The binder covered a largely hydrophobic patch of β-sheet, with acidic residues along its rim and an exposed strand at one edge. This surface belonged to a tRNA nuclease CdiA C-terminal domain-containing protein from Uliginosibacterium sp. All structures and binding outcomes here were computed, and none was measured.

Target sequence, possibly one domain of the protein: MYDIKTVKGKNGVYQNIRESLKKGQPDRFIIDGDYGGLTRELLDSEIARLERNGRSPTEIIAILGDGSIIYWP

Starting design, a 73-residue minibinder: MSLEDVKKLFAEWLFANAAYRKNPTKETRAKVKEAKARFGDAINRMGVSQEEMKEVVKAFAKANPGFQISYAS

Backbone model:
Amino acid sequence: MYDIKTVKGKNGVYQNIRESLKKGQPDRFIIDGDYGGLTRELLDSEIARLERNGRSPTEIIAILGDGSIIYWP
Amino acid sequence: MSLEDVKKLFAEWLFANAAYRKNPTKETRAKVKEAKARFGDAINRMGVSQEEMKEVVKAFAKANPGFQISYAS
Repeated sequence: MYDIKTVKGKNGVYQNIRESLKKGQPDRFIIDGDYGGLTRELLDSEIARLERNGRSPTEIIAILGDGSIIYWP
Repeated sequence: MSLEDVKKLFAEWLFANAAYRKNPTKETRAKVKEAKARFGDAINRMGVSQEEMKEVVKAFAKANPGFQISYAS
């Protein structure tokens, strides 16, 4: 089961995933970051933040602001 | 519904994103939202596995070498 999120802010990836995991919702995510201009650097930083805080999701597919796609892990 | 249908919906979403990036209007944004919703509904109703999702993303990358797809790990 996937949770599909549109993120706009600098903390949107972390906040959305953290909130979903806290509520016991799906742990696999599709992140639409094109609207907010999500960068690869920000995505990587936000994933690292999740991992440091013990909030590791199972899967992330992210669309960046430049249209590229990141499959994690 | 089949995994081939999921591949088509994924492509439609990514092409809608590309169209929005080229011409950002309310209408092109609405098409992104529609395509995202169709793709998300399909993968969750079908119960697409992590391995199947990897196949979907890889098939898109192979068919569309102009899109930049990266694997984070």

The binder's three helices covered target Tyr2, Ile4, Ile30, Ile61, Ile63 and Ile69, while its C-terminal strand paired with the backbone of target Ile69 and Tyr71. Each candidate carried swaps made in the current lead, initially the starting design.

## Candidate 1: L14M, Q50E

Binder Leu14, in helix 1, touched target Ile63 and Ile69, and binder Gln50, in helix 3, lay against target Glu59. Computed against the current lead, L14M with Q50E was flat for binding and was not kept.

Met14 retained only target Ile63. Glu50 formed a salt bridge with target Arg28 but sat near target Glu59, so attraction and repulsion may have cancelled.

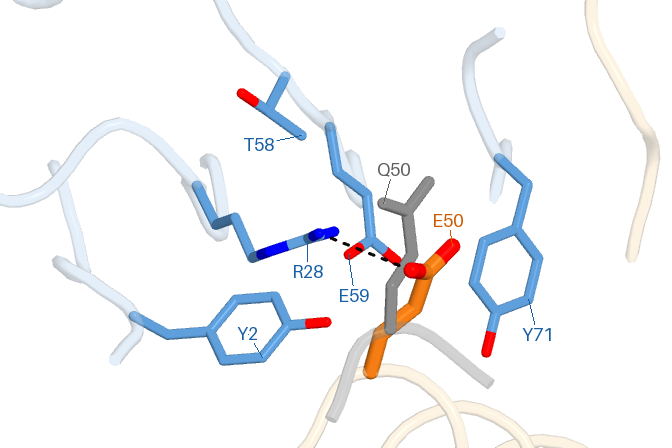
Q50E near target Arg28 and Glu59, with the old side chain gray, the new one orange and target residues blue. The close-ups each come from a single predicted structure, whose polar contacts are dashed; the discussion ignores those that don't recur across predictions.

## Candidate 2: S70V

Ser70, in the binder's strand, made backbone hydrogen bonds with target Ile69 and Tyr71. The S70V mutant was predicted to be affinity-neutral, leaving the lead unchanged.

Val70 preserved the pairing and added contact with target Ile70. Valine suits strands, but that was apparently too little to matter alone.

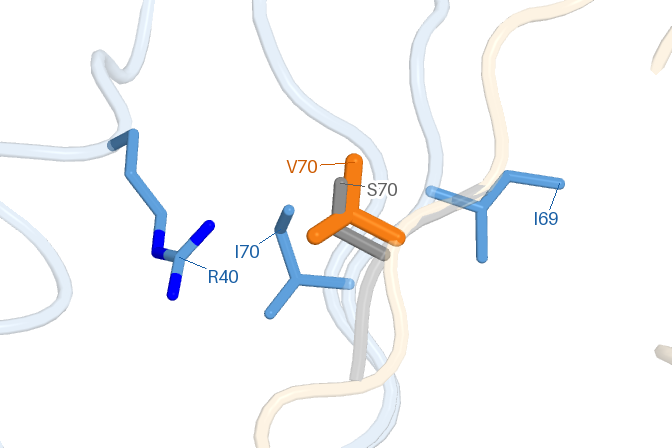
S70V beside target Arg40, Ile69 and Ile70.

## Candidate 3: N17F, R29H, K54S

Binder Asn17, Arg29 and Lys54, one in each helix, touched target Asp34, Tyr35 and Tyr71, respectively. With N17F, R29H and K54S applied, predicted binding was reduced, and the swaps were dropped.

Those contacts survived, while Phe17 reached target Ile63 and His29 hydrogen-bonded to target Tyr35. The contacts did not explain the decline.

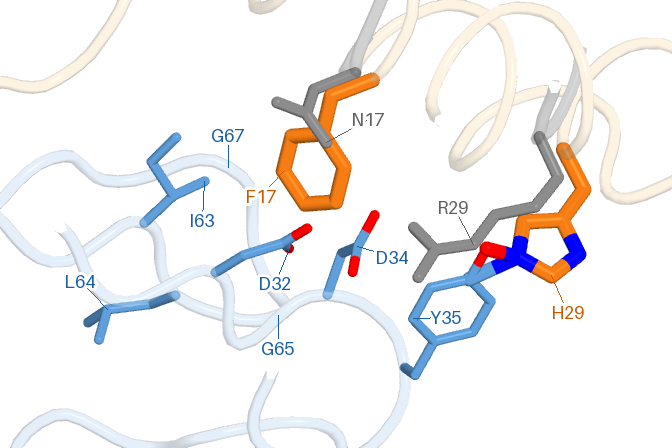
N17F and R29H around target Asp34, Tyr35 and Ile63.

## Candidate 4: Y71F

Tyr71 of the binder's strand rested against the target's own Tyr71. Compared with the current lead, Y71F was computed to be positive for binding and became the new lead.

Phe71 kept the same partner, with no contact changes to explain the gain. Perhaps the ring did the useful work, while the hydroxyl was costly to shield from water.

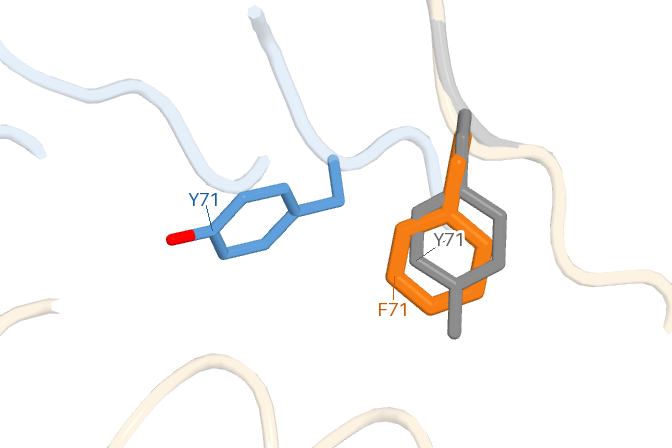
Y71F against target Tyr71.

## Candidate 5: G40V, S70V

Binder Gly40, in helix 2, only grazed target Ile4, while binder Ser70 paired with the target's edge strand. The G40V, S70V mutant was classed as affinity-enhancing in the prediction, and both swaps were carried forward.

Val40 settled against target Ile4, and Val70 against target Ile70. Binder Asn17 and Arg21 gained hydrogen bonds to the target, although some packing elsewhere was lost. Since S70V alone had been neutral in the earlier lead, filling the space beside Ile4 was the likelier cause, but a joint effect remained possible.

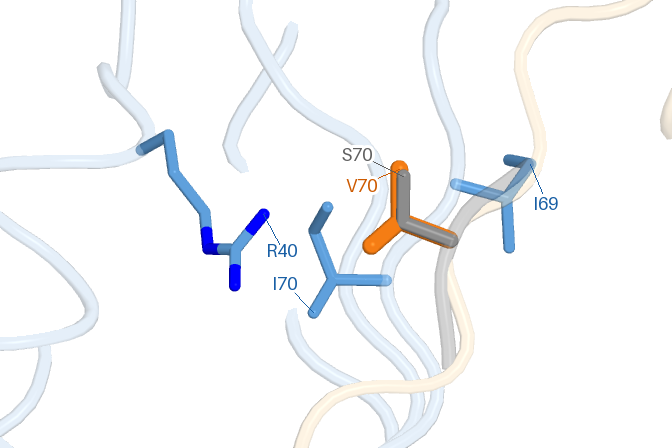
S70V alongside target Arg40, Ile69 and Ile70.

## Candidate 6: Y20F, I69L

Binder Tyr20, in helix 1, leaned on target Tyr35, and Ile69 of the binder's strand met target Ile69. With Y20F and I69L in place, binding was expected to weaken, so the lead stood.

Both new residues kept their partners, leaving the loss unexplained by contacts. Leucine's weaker preference for strands could have contributed, as could the missing hydroxyl.

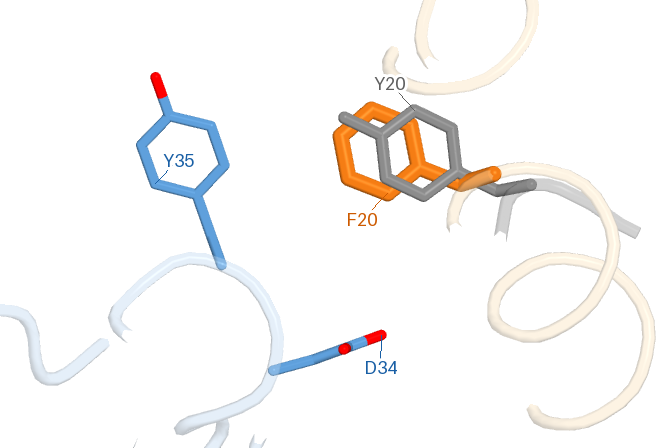
Y20F near target Asp34 and Tyr35.

## Candidate 7: I43M, M53Q

Binder Ile43, in helix 2, touched target Tyr2, while binder Met53, in helix 3, spanned target Tyr2, Glu59 and Ile61. Computed against the current lead, I43M with M53Q was strongly negative for binding and was discarded.

The binder could not be placed reliably on the target, so its new contacts were unknown. A polar amide in the mostly hydrophobic site of Met53 was a plausible cause, though neither swap was tested alone.

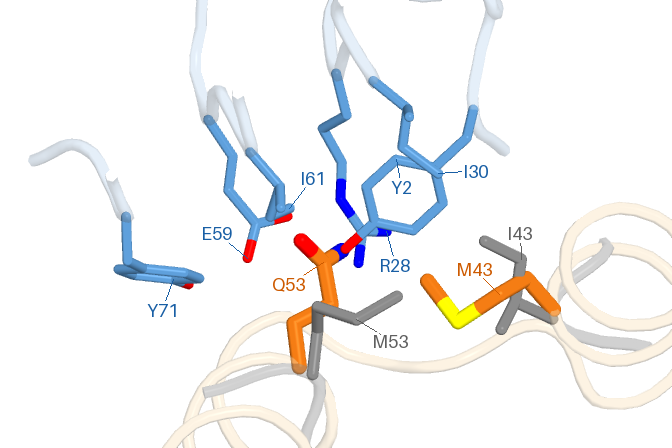
M53Q and I43M, laid onto the earlier design's pose, near target Tyr2, Glu59 and Ile61.

## Candidate 8: N17D, I43V, V70H

Binder Asn17 hydrogen-bonded to target Asp34, and binder Ile43 and Val70 touched target Tyr2 and Ile70, respectively. The mutant combining N17D, I43V and V70H was predicted to be affinity-reducing and was set aside.

Val43 and His70 retained the old contacts. Asp17 reached target Ile63 but placed a negative charge beside target Asp34. That repulsion was a reasonable suspect, without clearing the other swaps.

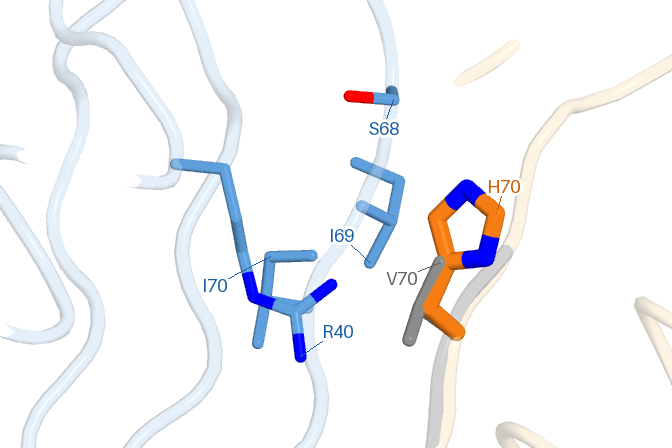
V70H beside target Arg40, Ser68, Ile69 and Ile70.

## Candidate 9: K36M

Binder Lys36, in helix 2, formed a salt bridge with target Asp32. With K36M applied, modelled binding was enhanced, and this candidate took the lead.

Met36 lay across target Ile4, Ile30 and Asp32, while binder Arg29 took over the salt bridge. Binder Trp13 also reached target Ile61. Methionine probably suited the isoleucines better than a charged side chain, and the target's aspartate still had a partner.

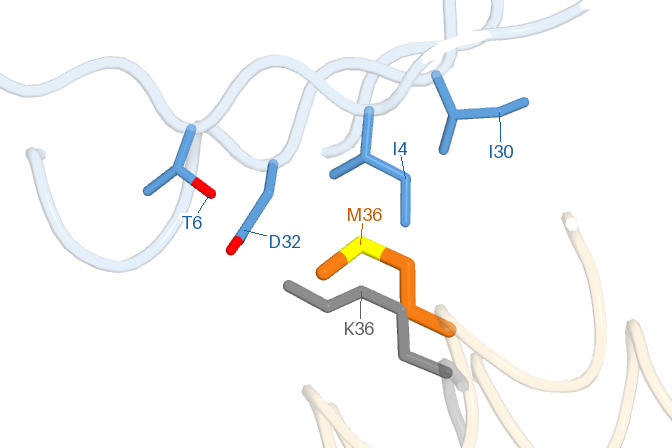
K36M among target Ile4, Thr6, Ile30 and Asp32.

## Candidate 10: L14K, M53F

Binder Leu14 covered target Ile63 and Ile69, and binder Met53 contacted target Tyr2, Glu59 and Ile61. Relative to the current lead, L14K with M53F was computed as sharply negative for binding and was not retained.

Lys14 only brushed target Ile63 and Gly67. Phe53 kept target Ile61 but exchanged its other partners for target Tyr71. Either a charge on the hydrophobic patch or a rigid ring replacing flexible methionine could have done the damage.

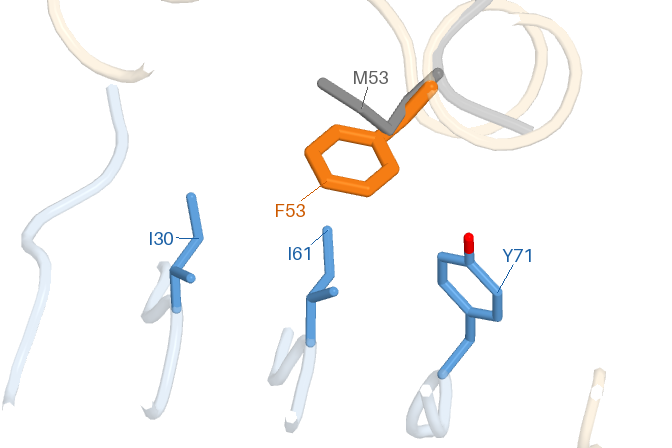
M53F near target Ile30, Ile61 and Tyr71, with the old binder laid onto the new pose.

## Candidate 11: A37G, I43N, N44H

In binder helix 2, Ala37 skimmed target Ile4, while Ile43 and Asn44 touched target Tyr2, with Asn44 also hydrogen-bonding to its backbone. Prediction classed the A37G, I43N, N44H mutant as affinity-reducing, and the lead was unchanged.

Gly37 had no stable target contact, and Asn43 stayed on target Tyr2. His44 kept the hydrogen bond but leaned on target Met1. Glycine may have loosened the helix, or asparagine may have been too polar for its site.

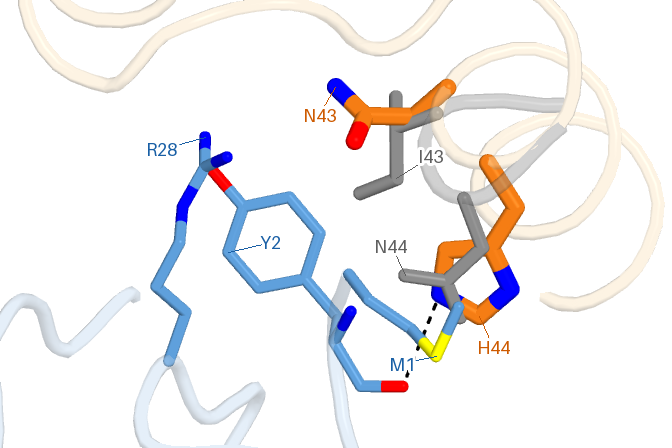
N44H and I43N near target Met1, Tyr2 and Arg28.

## Candidate 12: N17F, Q68K

Binder Asn17 hydrogen-bonded to target Asp34 and touched target Ile63. In the binder's strand, Gln68 met target Ser68 and paired with target Ile69. With N17F and Q68K applied, predicted binding was maintained, and the lead stayed in place.

Lys68 reproduced the old contacts, while Phe17 rested on target Asp34, Ile63 and Gly67. Broader packing may have roughly repaid the lost hydrogen bond.

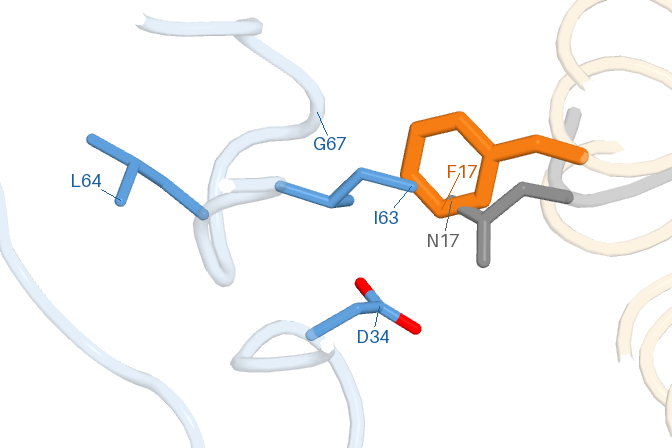
N17F among target Asp34, Ile63, Leu64 and Gly67.

## Candidate 13: R21L, S49M, S73V

Binder Arg21, in helix 1, formed a salt bridge with target Asp34 and hydrogen bonds to the backbone of target Gly65 and Asp66. In the binder's loops, Ser49 made a backbone hydrogen bond to target Arg28, and Ser73 grazed target Pro73. Computed against the current lead, R21L, S49M and S73V together were negative for binding and were dropped.

Leu21 and Met49 scarcely reached the target, and Val73 made no lasting contact. Losing the polar interactions probably mattered, though each swap's share was unknown.

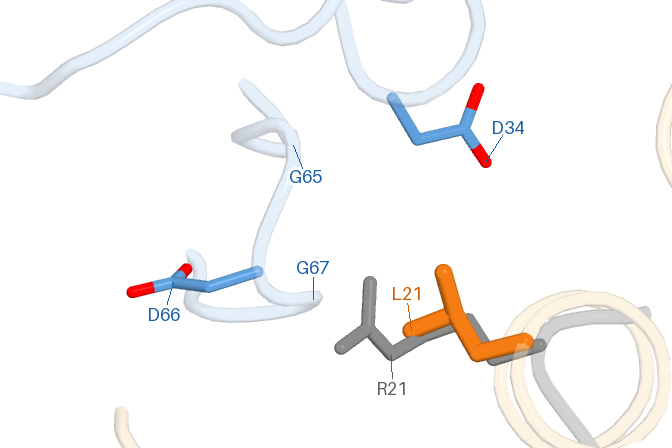
R21L beside target Asp34, Gly65, Asp66 and Gly67.

## Candidate 14: I69Y

Ile69 of the binder's strand sat against target Ile69. The I69Y mutant was predicted to be strongly affinity-reducing and was discarded.

Tyr69 still touched the same residue, but binder Trp13 lost target Ile61, and binder Gln50 lost its hydrogen bond to target Thr58. The bulky ring may have disturbed how the helices sat on the sheet.

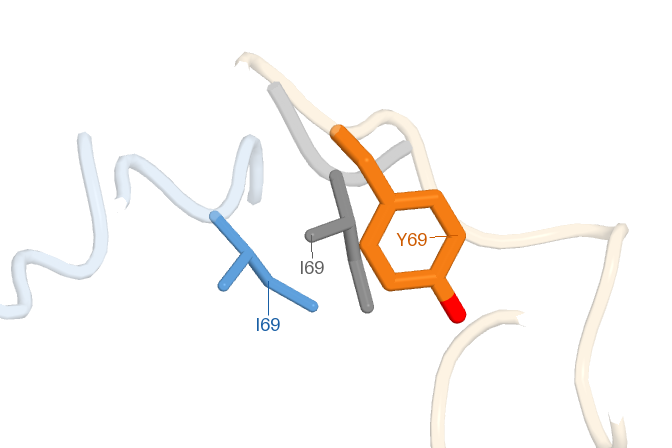
I69Y against target Ile69.

## Candidate 15: N17F, P24R, I43A

Binder Asn17 engaged target Asp34 and Ile63, Pro24 in a binder loop had no persistent target contact, and binder Ile43 touched target Tyr2. With N17F, P24R and I43A applied, binding was predicted to be enhanced, and all three entered the lead.

Phe17 spread over target Asp34, Ile63, Gly67 and Ile69, Arg24 formed a salt bridge with target Asp34, and Ala43 still met target Tyr2. N17F had brought no gain in earlier combinations, so Arg24 may have helped by replacing the polar partner that Asp34 lost. No candidate isolated that effect.

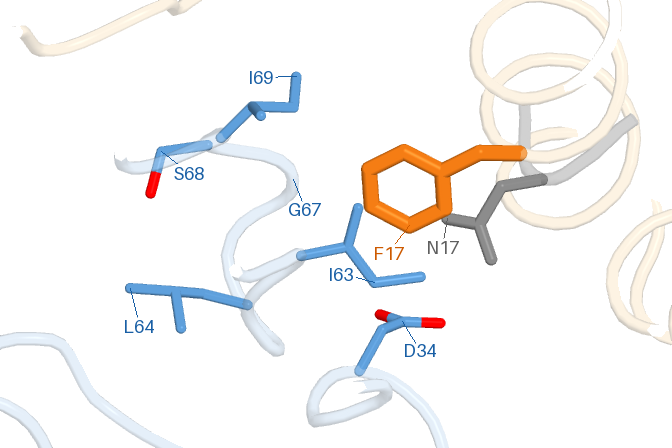
N17F among target Asp34, Ile63, Gly67 and Ile69.

## Candidate 16: F10V

Binder Phe10, in helix 1, made only glancing contact with target Ile61. Against the current lead, F10V was computed as flat for binding and was not adopted.

Val10 made no consistent target contact, suggesting that this position contributed little to the lead's interface.

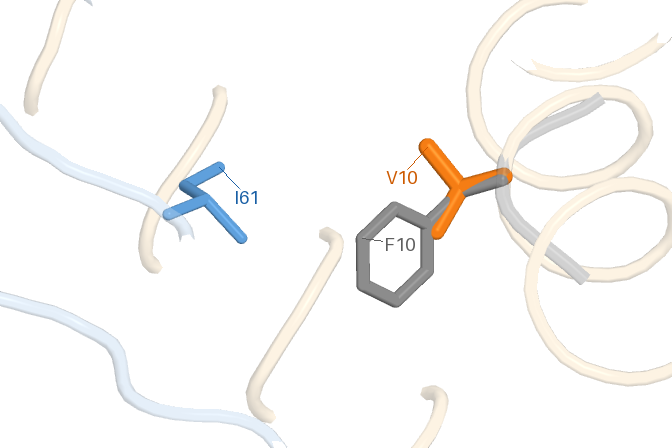
F10V near target Ile61.

## The resulting design

Candidate 15 was the best overall, carrying N17F, P24R, K36M, G40V, I43A, S70V and Y71F. Its predicted binding was far better than the starting design's, and its interface was modelled with confidence.

Final sequence: MSLEDVKKLFAEWLFAFAAYRKNRTKETRAKVKEAMARFVDAANRMGVSQEEMKEVVKAFAKANPGFQIVFAS

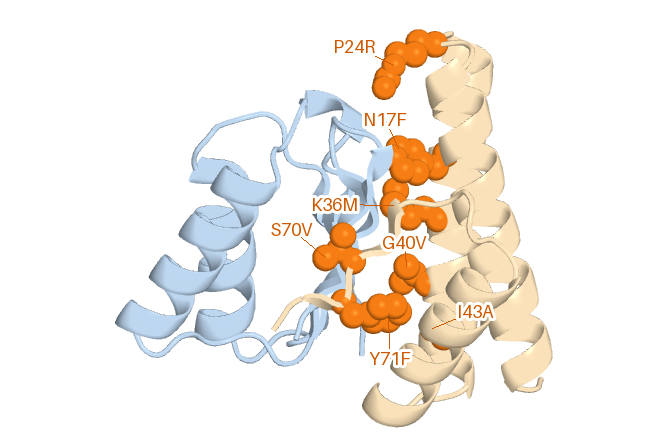
The whole final complex, with the target pale blue, the binder pale orange and side chains that differ from the start as orange spheres.

## What the predictions favored

The predictions favored hydrophobic cover for the target's isoleucines, supplied by binder Trp13, Leu14, Phe17, Met36, Val40 and Met53. Alanine sufficed at binder position 43. Binder residues 68 to 72 held the target's edge strand through backbone pairing, with isoleucine at 69, valine at 70 and phenylalanine at 71. Of the retained swaps, only K36M and Y71F improved predicted binding on their own.

At the rim, the favored design set binder Arg21 and Arg24 against target Asp34, and binder Arg29 against target Asp32. Binder Asn44 hydrogen-bonded to the backbone of target Tyr2, and the backbone of binder Val48 and Ser49 held target Arg28.

The clearest thing to avoid was tyrosine at binder position 69. Combined swaps also argued, less directly, against lysine at 14, an acid at 17, removing the arginine at 21, and replacing the methionine at 53 with a polar or aromatic side chain.